Researcher: The target is the Tle cognate immunity protein 4 C-terminal domain-containing protein from Acanthopleuribacteraceae.

Target sequence: MKLTIVPFRGVGPIQFGMSREEVRKTMPERAEPFRKNMFSLTDTDDFKDHRIHVFYSAQDDTAEAIEIWQPAKPLLGGETLLDKPYAQLLKELQETDPDLEIENPGEVTSHRLGICVWAPTADSEPWRPARSVLAFAKTYWDGFAEQRADAVNTLLKRLGEQ

Starting minibinder: MKDFKYFLRRLENAHSPDAAAEALIKIFRKYPELFDALIKALSEAQLEAMLDYLKHSKDNNGDDDEEAEILKEIIEKVEKALEELEQ

This is the structural model for those sequences.
Amino acid sequence: MKLTIVPFRGVGPIQFGMSREEVRKTMPERAEPFRKNMFSLTDTDDFKDHRIHVFYSAQDDTAEAIEIWQPAKPLLGGETLLDKPYAQLLKELQETDPDLEIENPGEVTSHRLGICVWAPTADSEPWRPARSVLAFAKTYWDGFAEQRADAVNTLLKRLGEQ
Amino acid sequence: MKDFKYFLRRLENAHSPDAAAEALIKIFRKYPELFDALIKALSEAQLEAMLDYLKHSKDNNGDDDEEAEILKEIIEKVEKALEELEQ
């Protein structure tokens, strides 16, 4: 299966906006549902053999983000993302997107390219490839930040009360 | 406490289960008493979700020495907390 990222459209046979049923029918592997983190409102589909996670919108259960991780070989614009040193990838991303968001050395987001790259060893081993890339729909971020802020603030309040 | 809030927000903002697990490991190591308080403050649904992604991350990362052992310990704490809620 060829894992070509088309910015804001999809990855390989999976397109943003597909229903969970359509994604599962498209994939030759059986999905394993799981929760991405403790604040998630919907299940993520794991296609472990393909190294793909599909994240779905809480509002309509359609695909809104797709994560690909090692050793899968996603492509963007004909260029490999996870087969080159992270330091090289980061430099190329900074040159392509002057508005690249850098949370920390190993966690960067390009809203122009519709991807987020995660490289947990960026500080200690910048020559190693990134571990994963997330491709996302244009609407992925619209409700995300508001929900996140509420959940953490609620939890911190409970910790203070207890 | 400043670092605890930072790691908690990192956990919330994580784009992947591995990134979420990493943030949780850092909370566990640096703030073990606050970690225990966090577990007690979570709902049953949140604990089930936590167990779910931690097991998923552990299975996907294989035998990463120290982190795999820490993940196992965290999973045991979450399982124990879920058992206590069933009482």
């Amino acid at each position: 299966m060829k894992l070509t990222i088309v910015p804001f459209r999809g990855v390989g046979p999976i397109q943003f906006g597909m229903s969970r049923e359509e994604v599962r029918k498209t994939m030759p592997e059986r999905a394993e549902p799981f929760r991405k983190n403790m604040f998630s409102l919907t299940d993520t589909d794991d296609f472990k053999d393909h190294r793909i996670h599909v994240f779905y919108s809480a509002q309509d259960d359609t695909a809104e983000a797709i994560e690909i991780w090692q050793p899968a070989k996603p492509l963007l614009g004909g260029e490999t993302l996870l087969d080159k040193p992270y330091a090289q990838l980061l430099k190329e991303l900074q040159e392509t997107d002057p508005d690249l968001e850098i949370e920390n050395p190993g966690e960067v987001t390009s809203h122009r390219l519709g991807i987020c790259v995660w490289a947990p060893t960026a500080d200690s081993e910048p020559w190693r490839p990134a571990r994963s890339v997330l491709a996302f729909a244009k609407t992925y971020w619209d409700g995300f930040a508001e929900q996140r802020a509420d959940a953490v603030n609620t939890l911190l309040k409970r910790l203070g009360e207890q | 406490m400043k670092d605890f809030k930072y790691f908690l927000r990192r956990l919330e903002n994580a784009h992947s289960p591995d990134a979420a697990a990493e943030a949780l490991i850092k909370i566990f190591r640096k703030y073990p008493e606050l970690f225990d308080a966090l577990i007690k403050a979570l709902s049953e649904a949140q604990l089930e979700a936590m167990l779910d992604y931690l097991k998923h991350s552990k299975d996907n990362n294989g035998d990463d020495d120290e982190e795999a052992e820490i993940l196992k310990e965290i999973i045991e704490k979450v399982e124990k907390a879920l058992e206590e809620l069933e009482q």

None of these binders has been made or assayed, so all structures and binding effects are predictions.

What happens with M50Y and N61E? Binder M50 rests against target M38, while N61 only grazes target R131.

Modeller: The predicted effect is strongly negative. The mutant cannot be placed reliably on the target. Tyrosine may be too bulky beside M38, though N61E could also be responsible.

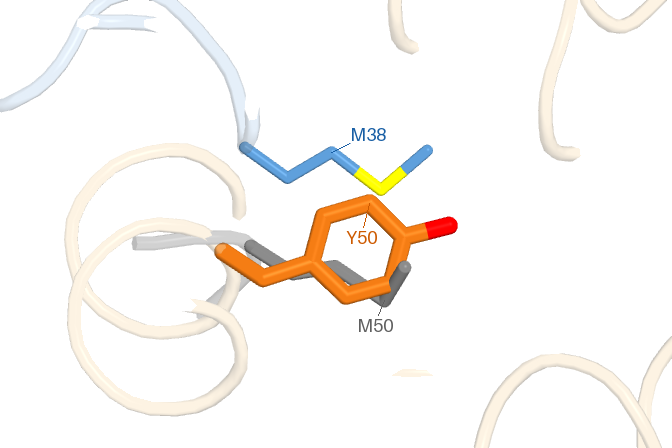
Binder M50Y beside target M38, with the old side chain gray, the new one orange and target residues blue. These views use one predicted model apiece and draw its polar contacts as dashes; a bond that most other predictions lack is treated as absent in the text.

Researcher: And P17R with D18L? The proline meets target F34 and H53, and the aspartate brushes target W118 and R131.

Modeller: They are predicted to diminish binding, and the pose is uncertain. A long, charged arginine may fit poorly where compact proline meets two rings.

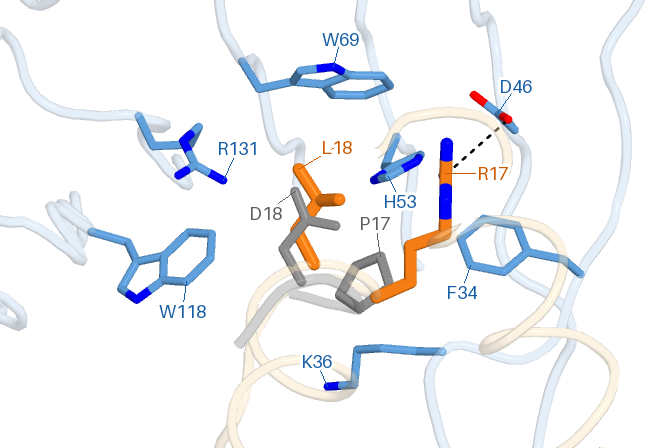
P17R and D18L near target F34, H53, W118 and R131.

Researcher: Next are A14E and E22K. The alanine lies loosely by target K36 and N37, and the glutamate against target W118.

Modeller: This mutant is far less likely to bind, by the model. Without a dependable pose, I cannot separate crowding in the binder's loop from the charge reversal at 22.

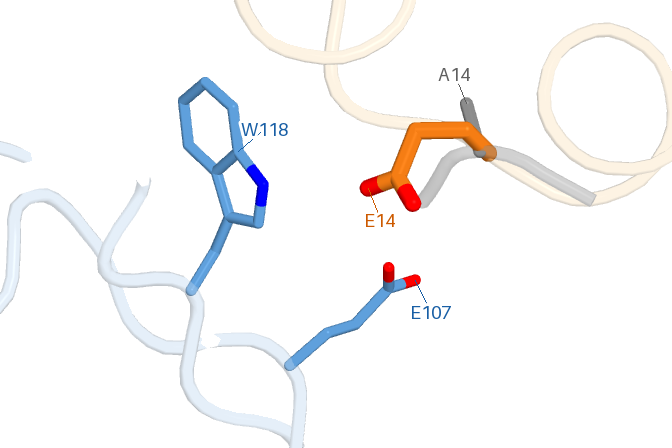
A14E overlaid on the parent pose, with target E107 and W118.

Researcher: What about S16N and Y53K? The serine skims target K36, E67 and W118, and the tyrosine covers target K36, N37 and M38.

Modeller: The pair is computed to be very unfavorable, with no clear placement. Lysine might be repelled by K36, or asparagine might crowd the loop.

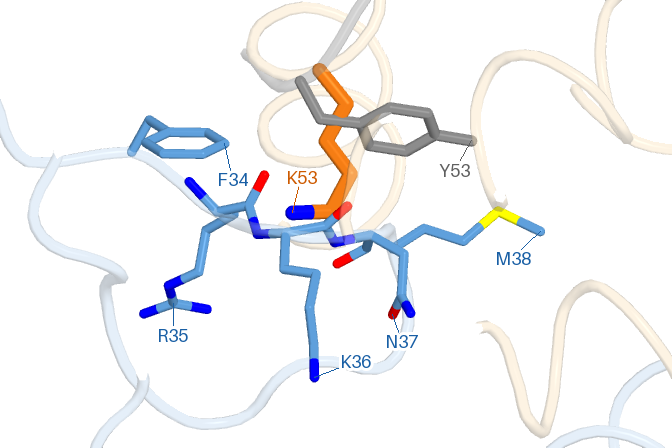
Y53K overlaid on the parent pose, with target F34 through M38.

Researcher: How do F4I and A49D fare? Those residues touch target L159 and R35, respectively.

Modeller: They are predicted to be neutral. I4 loses steady contact, while D49 forms a salt bridge with R35 and reaches target M38. A gain may offset a loss, but the parent sequence stays.

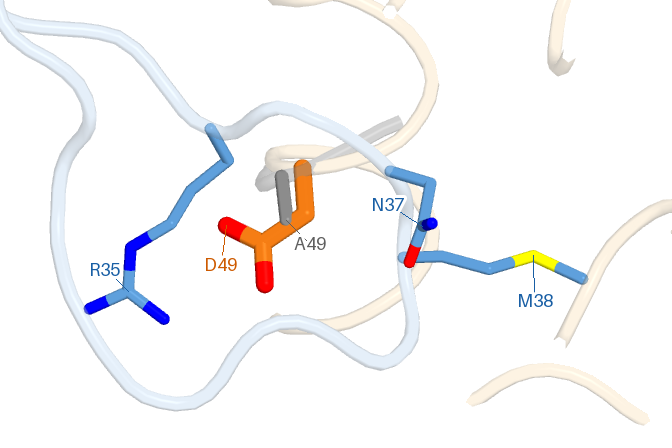
A49D with target R35, N37 and M38.

Researcher: Now take A41S and S43N. The alanine's backbone hydrogen-bonds to target R158, and the serine has no lasting contact.

Modeller: Predicted binding is essentially unchanged. S41 keeps that bond, which needs no particular side chain, and N43 stays off the target. Neither is carried forward.

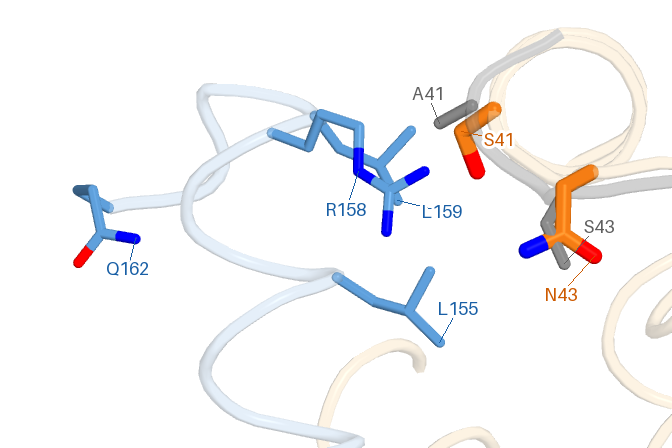
A41S and S43N near target L155, R158, L159 and Q162.

Researcher: What of R10K with L42E? The arginine forms a salt bridge with target E107, and the leucine nestles against target M38 and L155.

Modeller: The predicted effect is negative, and the docking is doubtful. Lysine keeps the charge, but glutamate between two hydrophobic side chains is probably costly.

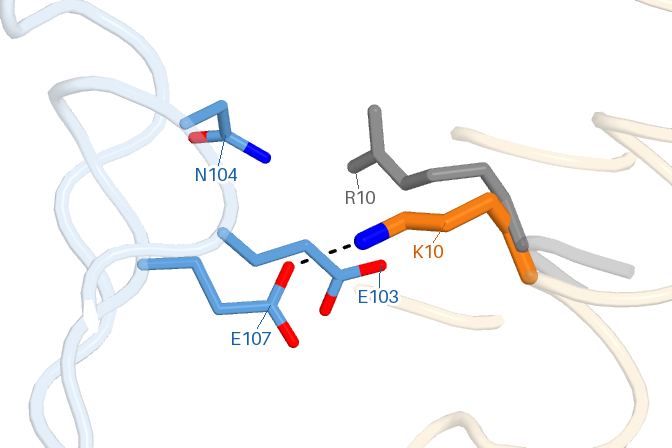
R10K with target E103, N104 and E107.

Researcher: Suppose that arginine changes through R10S, alongside K40S at a position with no steady contact.

Modeller: That is predicted to be deleterious, with no trustworthy pose. Serine cannot form the salt bridge. Both replacements are consistent with a preference for arginine, though neither comes alone.

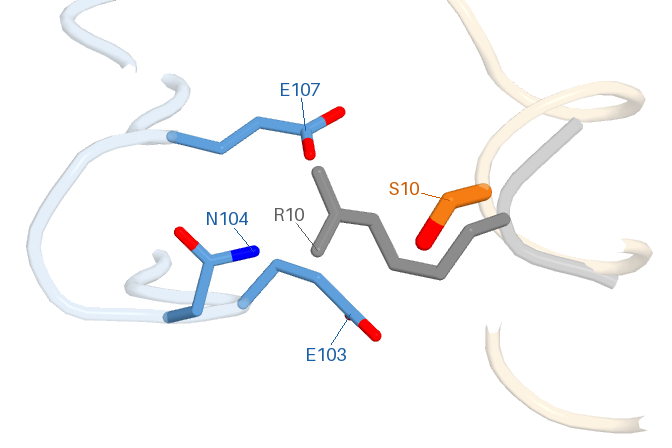
R10S with target E103, N104 and E107.

Researcher: And R9H with P17K? The arginine touches target V152 and hydrogen-bonds to target N153, while the proline sits against F34 and H53.

Modeller: They are predicted to diminish binding sharply, leaving the placement unresolved. Histidine lacks arginine's reach, and lysine may disrupt the proline's snug fit.

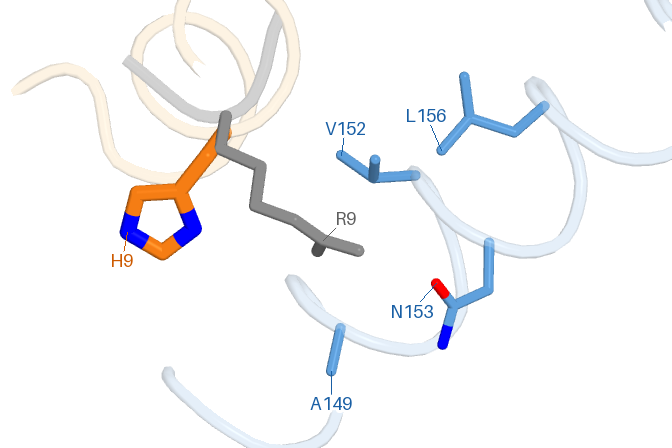
R9H overlaid on the parent pose, with target A149, V152, N153 and L156.

Researcher: What if that proline changes through P17E, together with H56W? The histidine contacts target F34 and hydrogen-bonds to target D46 and H53.

Modeller: The mutant is less likely to bind, by the model, and its pose is unreliable. Position 17 seems to dislike either charge, although each case includes another mutation. Here tryptophan could also disturb the hydrogen bonds.

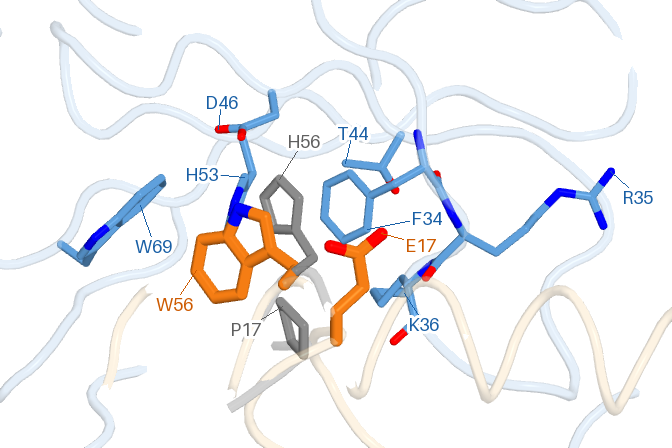
P17E and H56W overlaid on the parent pose, with target F34, D46 and H53.

Researcher: Consider E12Y and H15I. The glutamate touches target F39, R148 and V152 and hydrogen-bonds to the backbone of A149. The histidine meets target C116, L134 and W141.

Modeller: The predicted effect is strongly positive, and this becomes the parent sequence. Y12 lies among target F39, F144, Q147, R148 and A151, while I15 fits against target C116, W118 and L134. Binder S16 also gains a hydrogen bond to target E67. Both new side chains probably bury largely nonpolar surface better, but the credit cannot be divided.

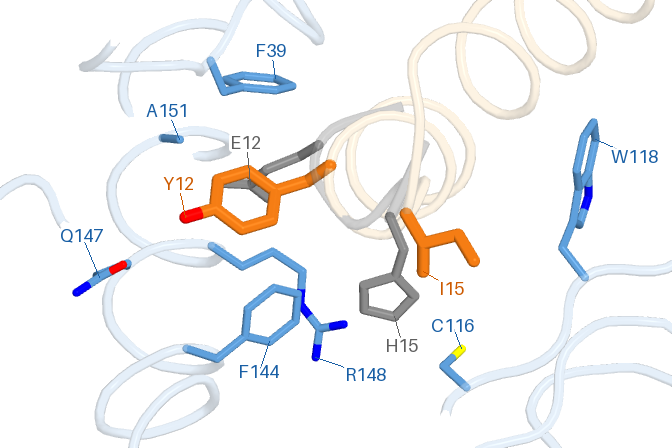
E12Y and H15I with target F39, C116, W118, F144, Q147, R148 and A151.

Researcher: From there, what do K5W and Y12L do? The lysine leans on target L156, and the tyrosine occupies the site around F39 and F144.

Modeller: They are computed to be highly unfavorable. W5 still touches L156, but L12 reaches only target F39 and V152, and binder F4 and L8 lose contacts. Hydrophobicity alone seems insufficient at 12, where the ring spans more surface.

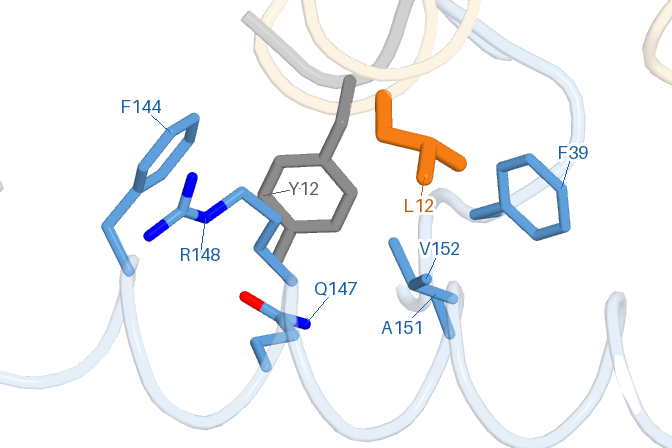
Y12L with target F39, F144, Q147, R148, A151 and V152.

Researcher: How about R9K and L42A? The arginine now lies against target R148 despite their like charges, and the leucine against M38 and L155.

Modeller: The predicted effect is very negative. K9 has no stable partner, and A42 hardly reaches the target. As with L42E, losing leucine's nonpolar bulk may matter, as may losing the arginine.

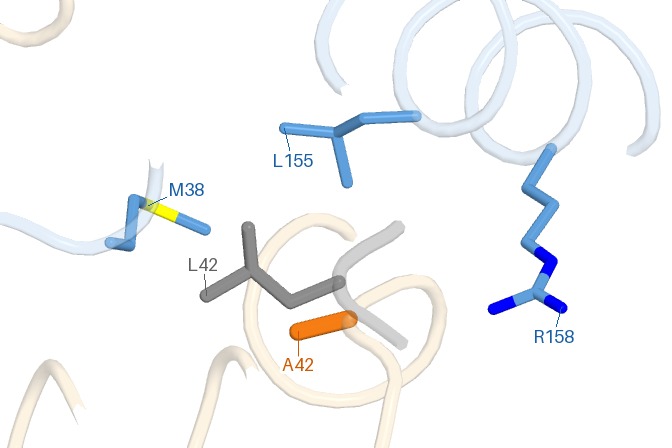
L42A with target M38, L155 and R158.

Researcher: And N13H with A20D? The asparagine hydrogen-bonds to target R148, and the alanine just brushes target K36 and N37.

Modeller: This mutant is much less likely to bind, by the model. H13 touches target W141, and D20 gains a salt bridge to K36 and a hydrogen bond to N37. However, binder Y12 loses target F39 and F144, which may outweigh those gains.

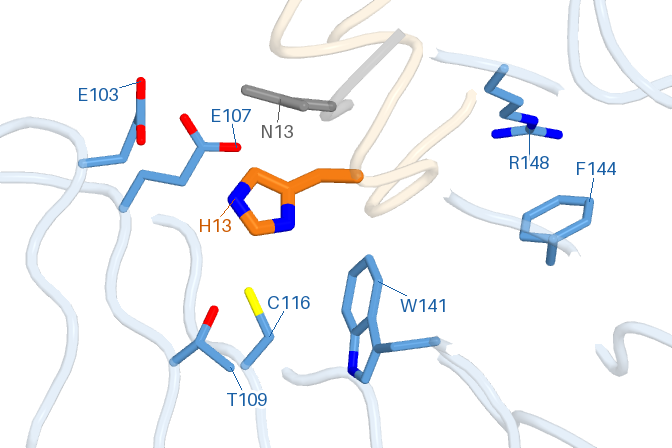
N13H with target W141, F144 and R148.

Researcher: What about I15K and L38I? The isoleucine contacts target C116, W118 and L134, and the leucine contacts target M38.

Modeller: They are predicted to be strongly deleterious. K15 forms a salt bridge with target E107 but leaves W118, and I38 shifts to target L159. The bridge probably cannot repay placing a charge against a hydrophobic patch.

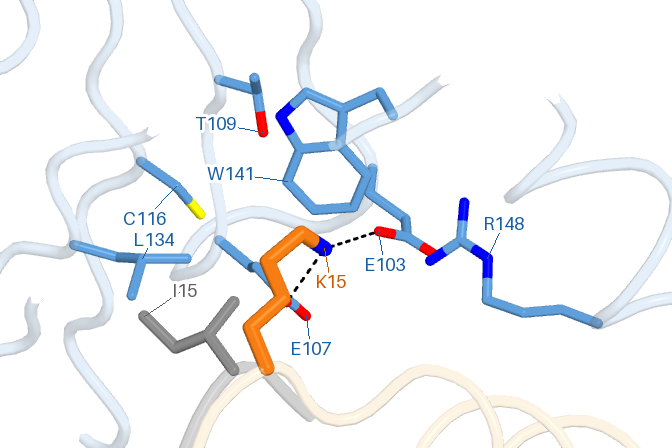
I15K with target E107, C116, L134 and W141.

Researcher: Take F4I with L8F. The phenylalanine touches target L156 and L159, and the leucine touches target V152 and L155.

Modeller: The predicted effect is about neutral, so the parent sequence stands. I4 recedes while F8 covers all four residues, apparently making up for it.

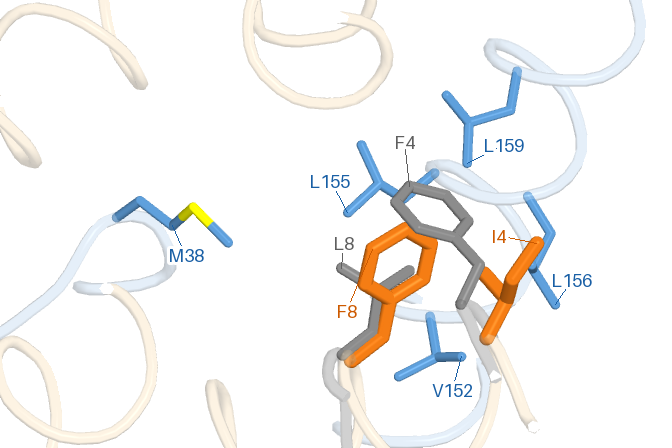
F4I and L8F with target V152, L155, L156 and L159.

Researcher: And A19Q with Y53N? The alanine touches target W118, and the tyrosine now lies along target F34, K36, N37 and M38.

Modeller: They are predicted to boost binding, and both are kept. Q19 retains W118 and adds a hydrogen bond to target E107, while N53 hydrogen-bonds to the backbone of K36. Neutral amides seem to suit these polar partners, though either could drive the gain. The ring at 53 appears dispensable, so its loss alone is unlikely to explain the Y53K mutant.

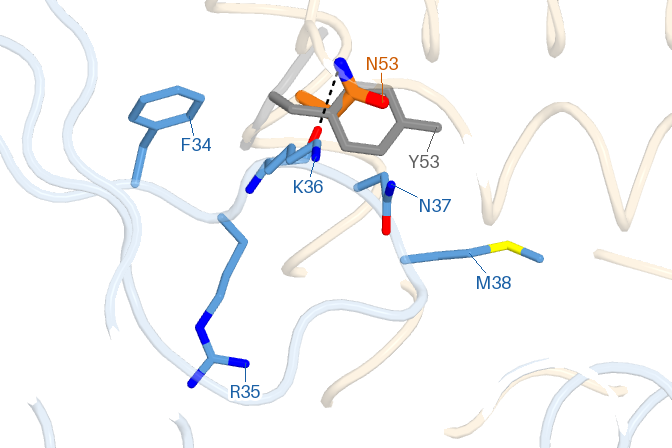
Y53N with target F34 through M38.

Researcher: Which design comes out best overall?

Modeller: The one carrying E12Y, H15I, A19Q and Y53N. It is far more likely to bind than the start, by the model, and its interface is confidently predicted.

Final sequence: MKDFKYFLRRLYNAISPDQAAEALIKIFRKYPELFDALIKALSEAQLEAMLDNLKHSKDNNGDDDEEAEILKEIIEKVEKALEELEQ

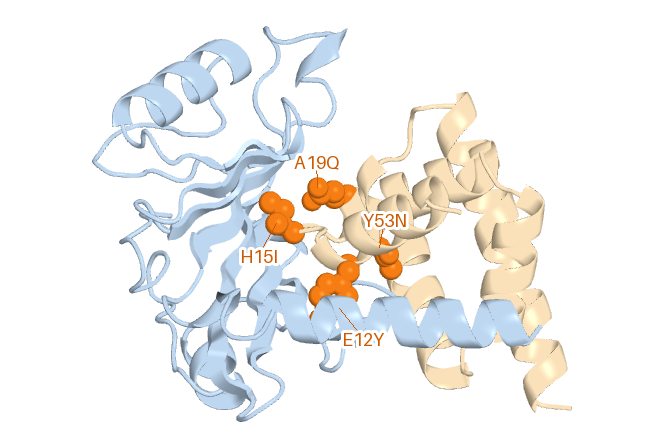
The final complex, with the target pale blue, the binder pale orange and mutated side chains as orange spheres.

Researcher: So what does this target want from a binder?

Modeller: The predictions favor an aromatic ring at binder position 12, against target F39 and F144, and a branched hydrophobic residue at 15, against target C116, W118 and L134. They favor nonpolar bulk at 8 along the target's V152–L159 helix, leucine at 42 beside target M38, and proline at 17 against target F34 and H53.

Around these, they favor arginine at binder positions 9 and 10 and neutral hydrogen-bonding side chains at 13, 16, 19 and 53. They disfavor charge at 15, 17 and 42, and new salt bridges that come at the expense of hydrophobic contact. Since the mutations all come in pairs, each single-position preference remains an inference.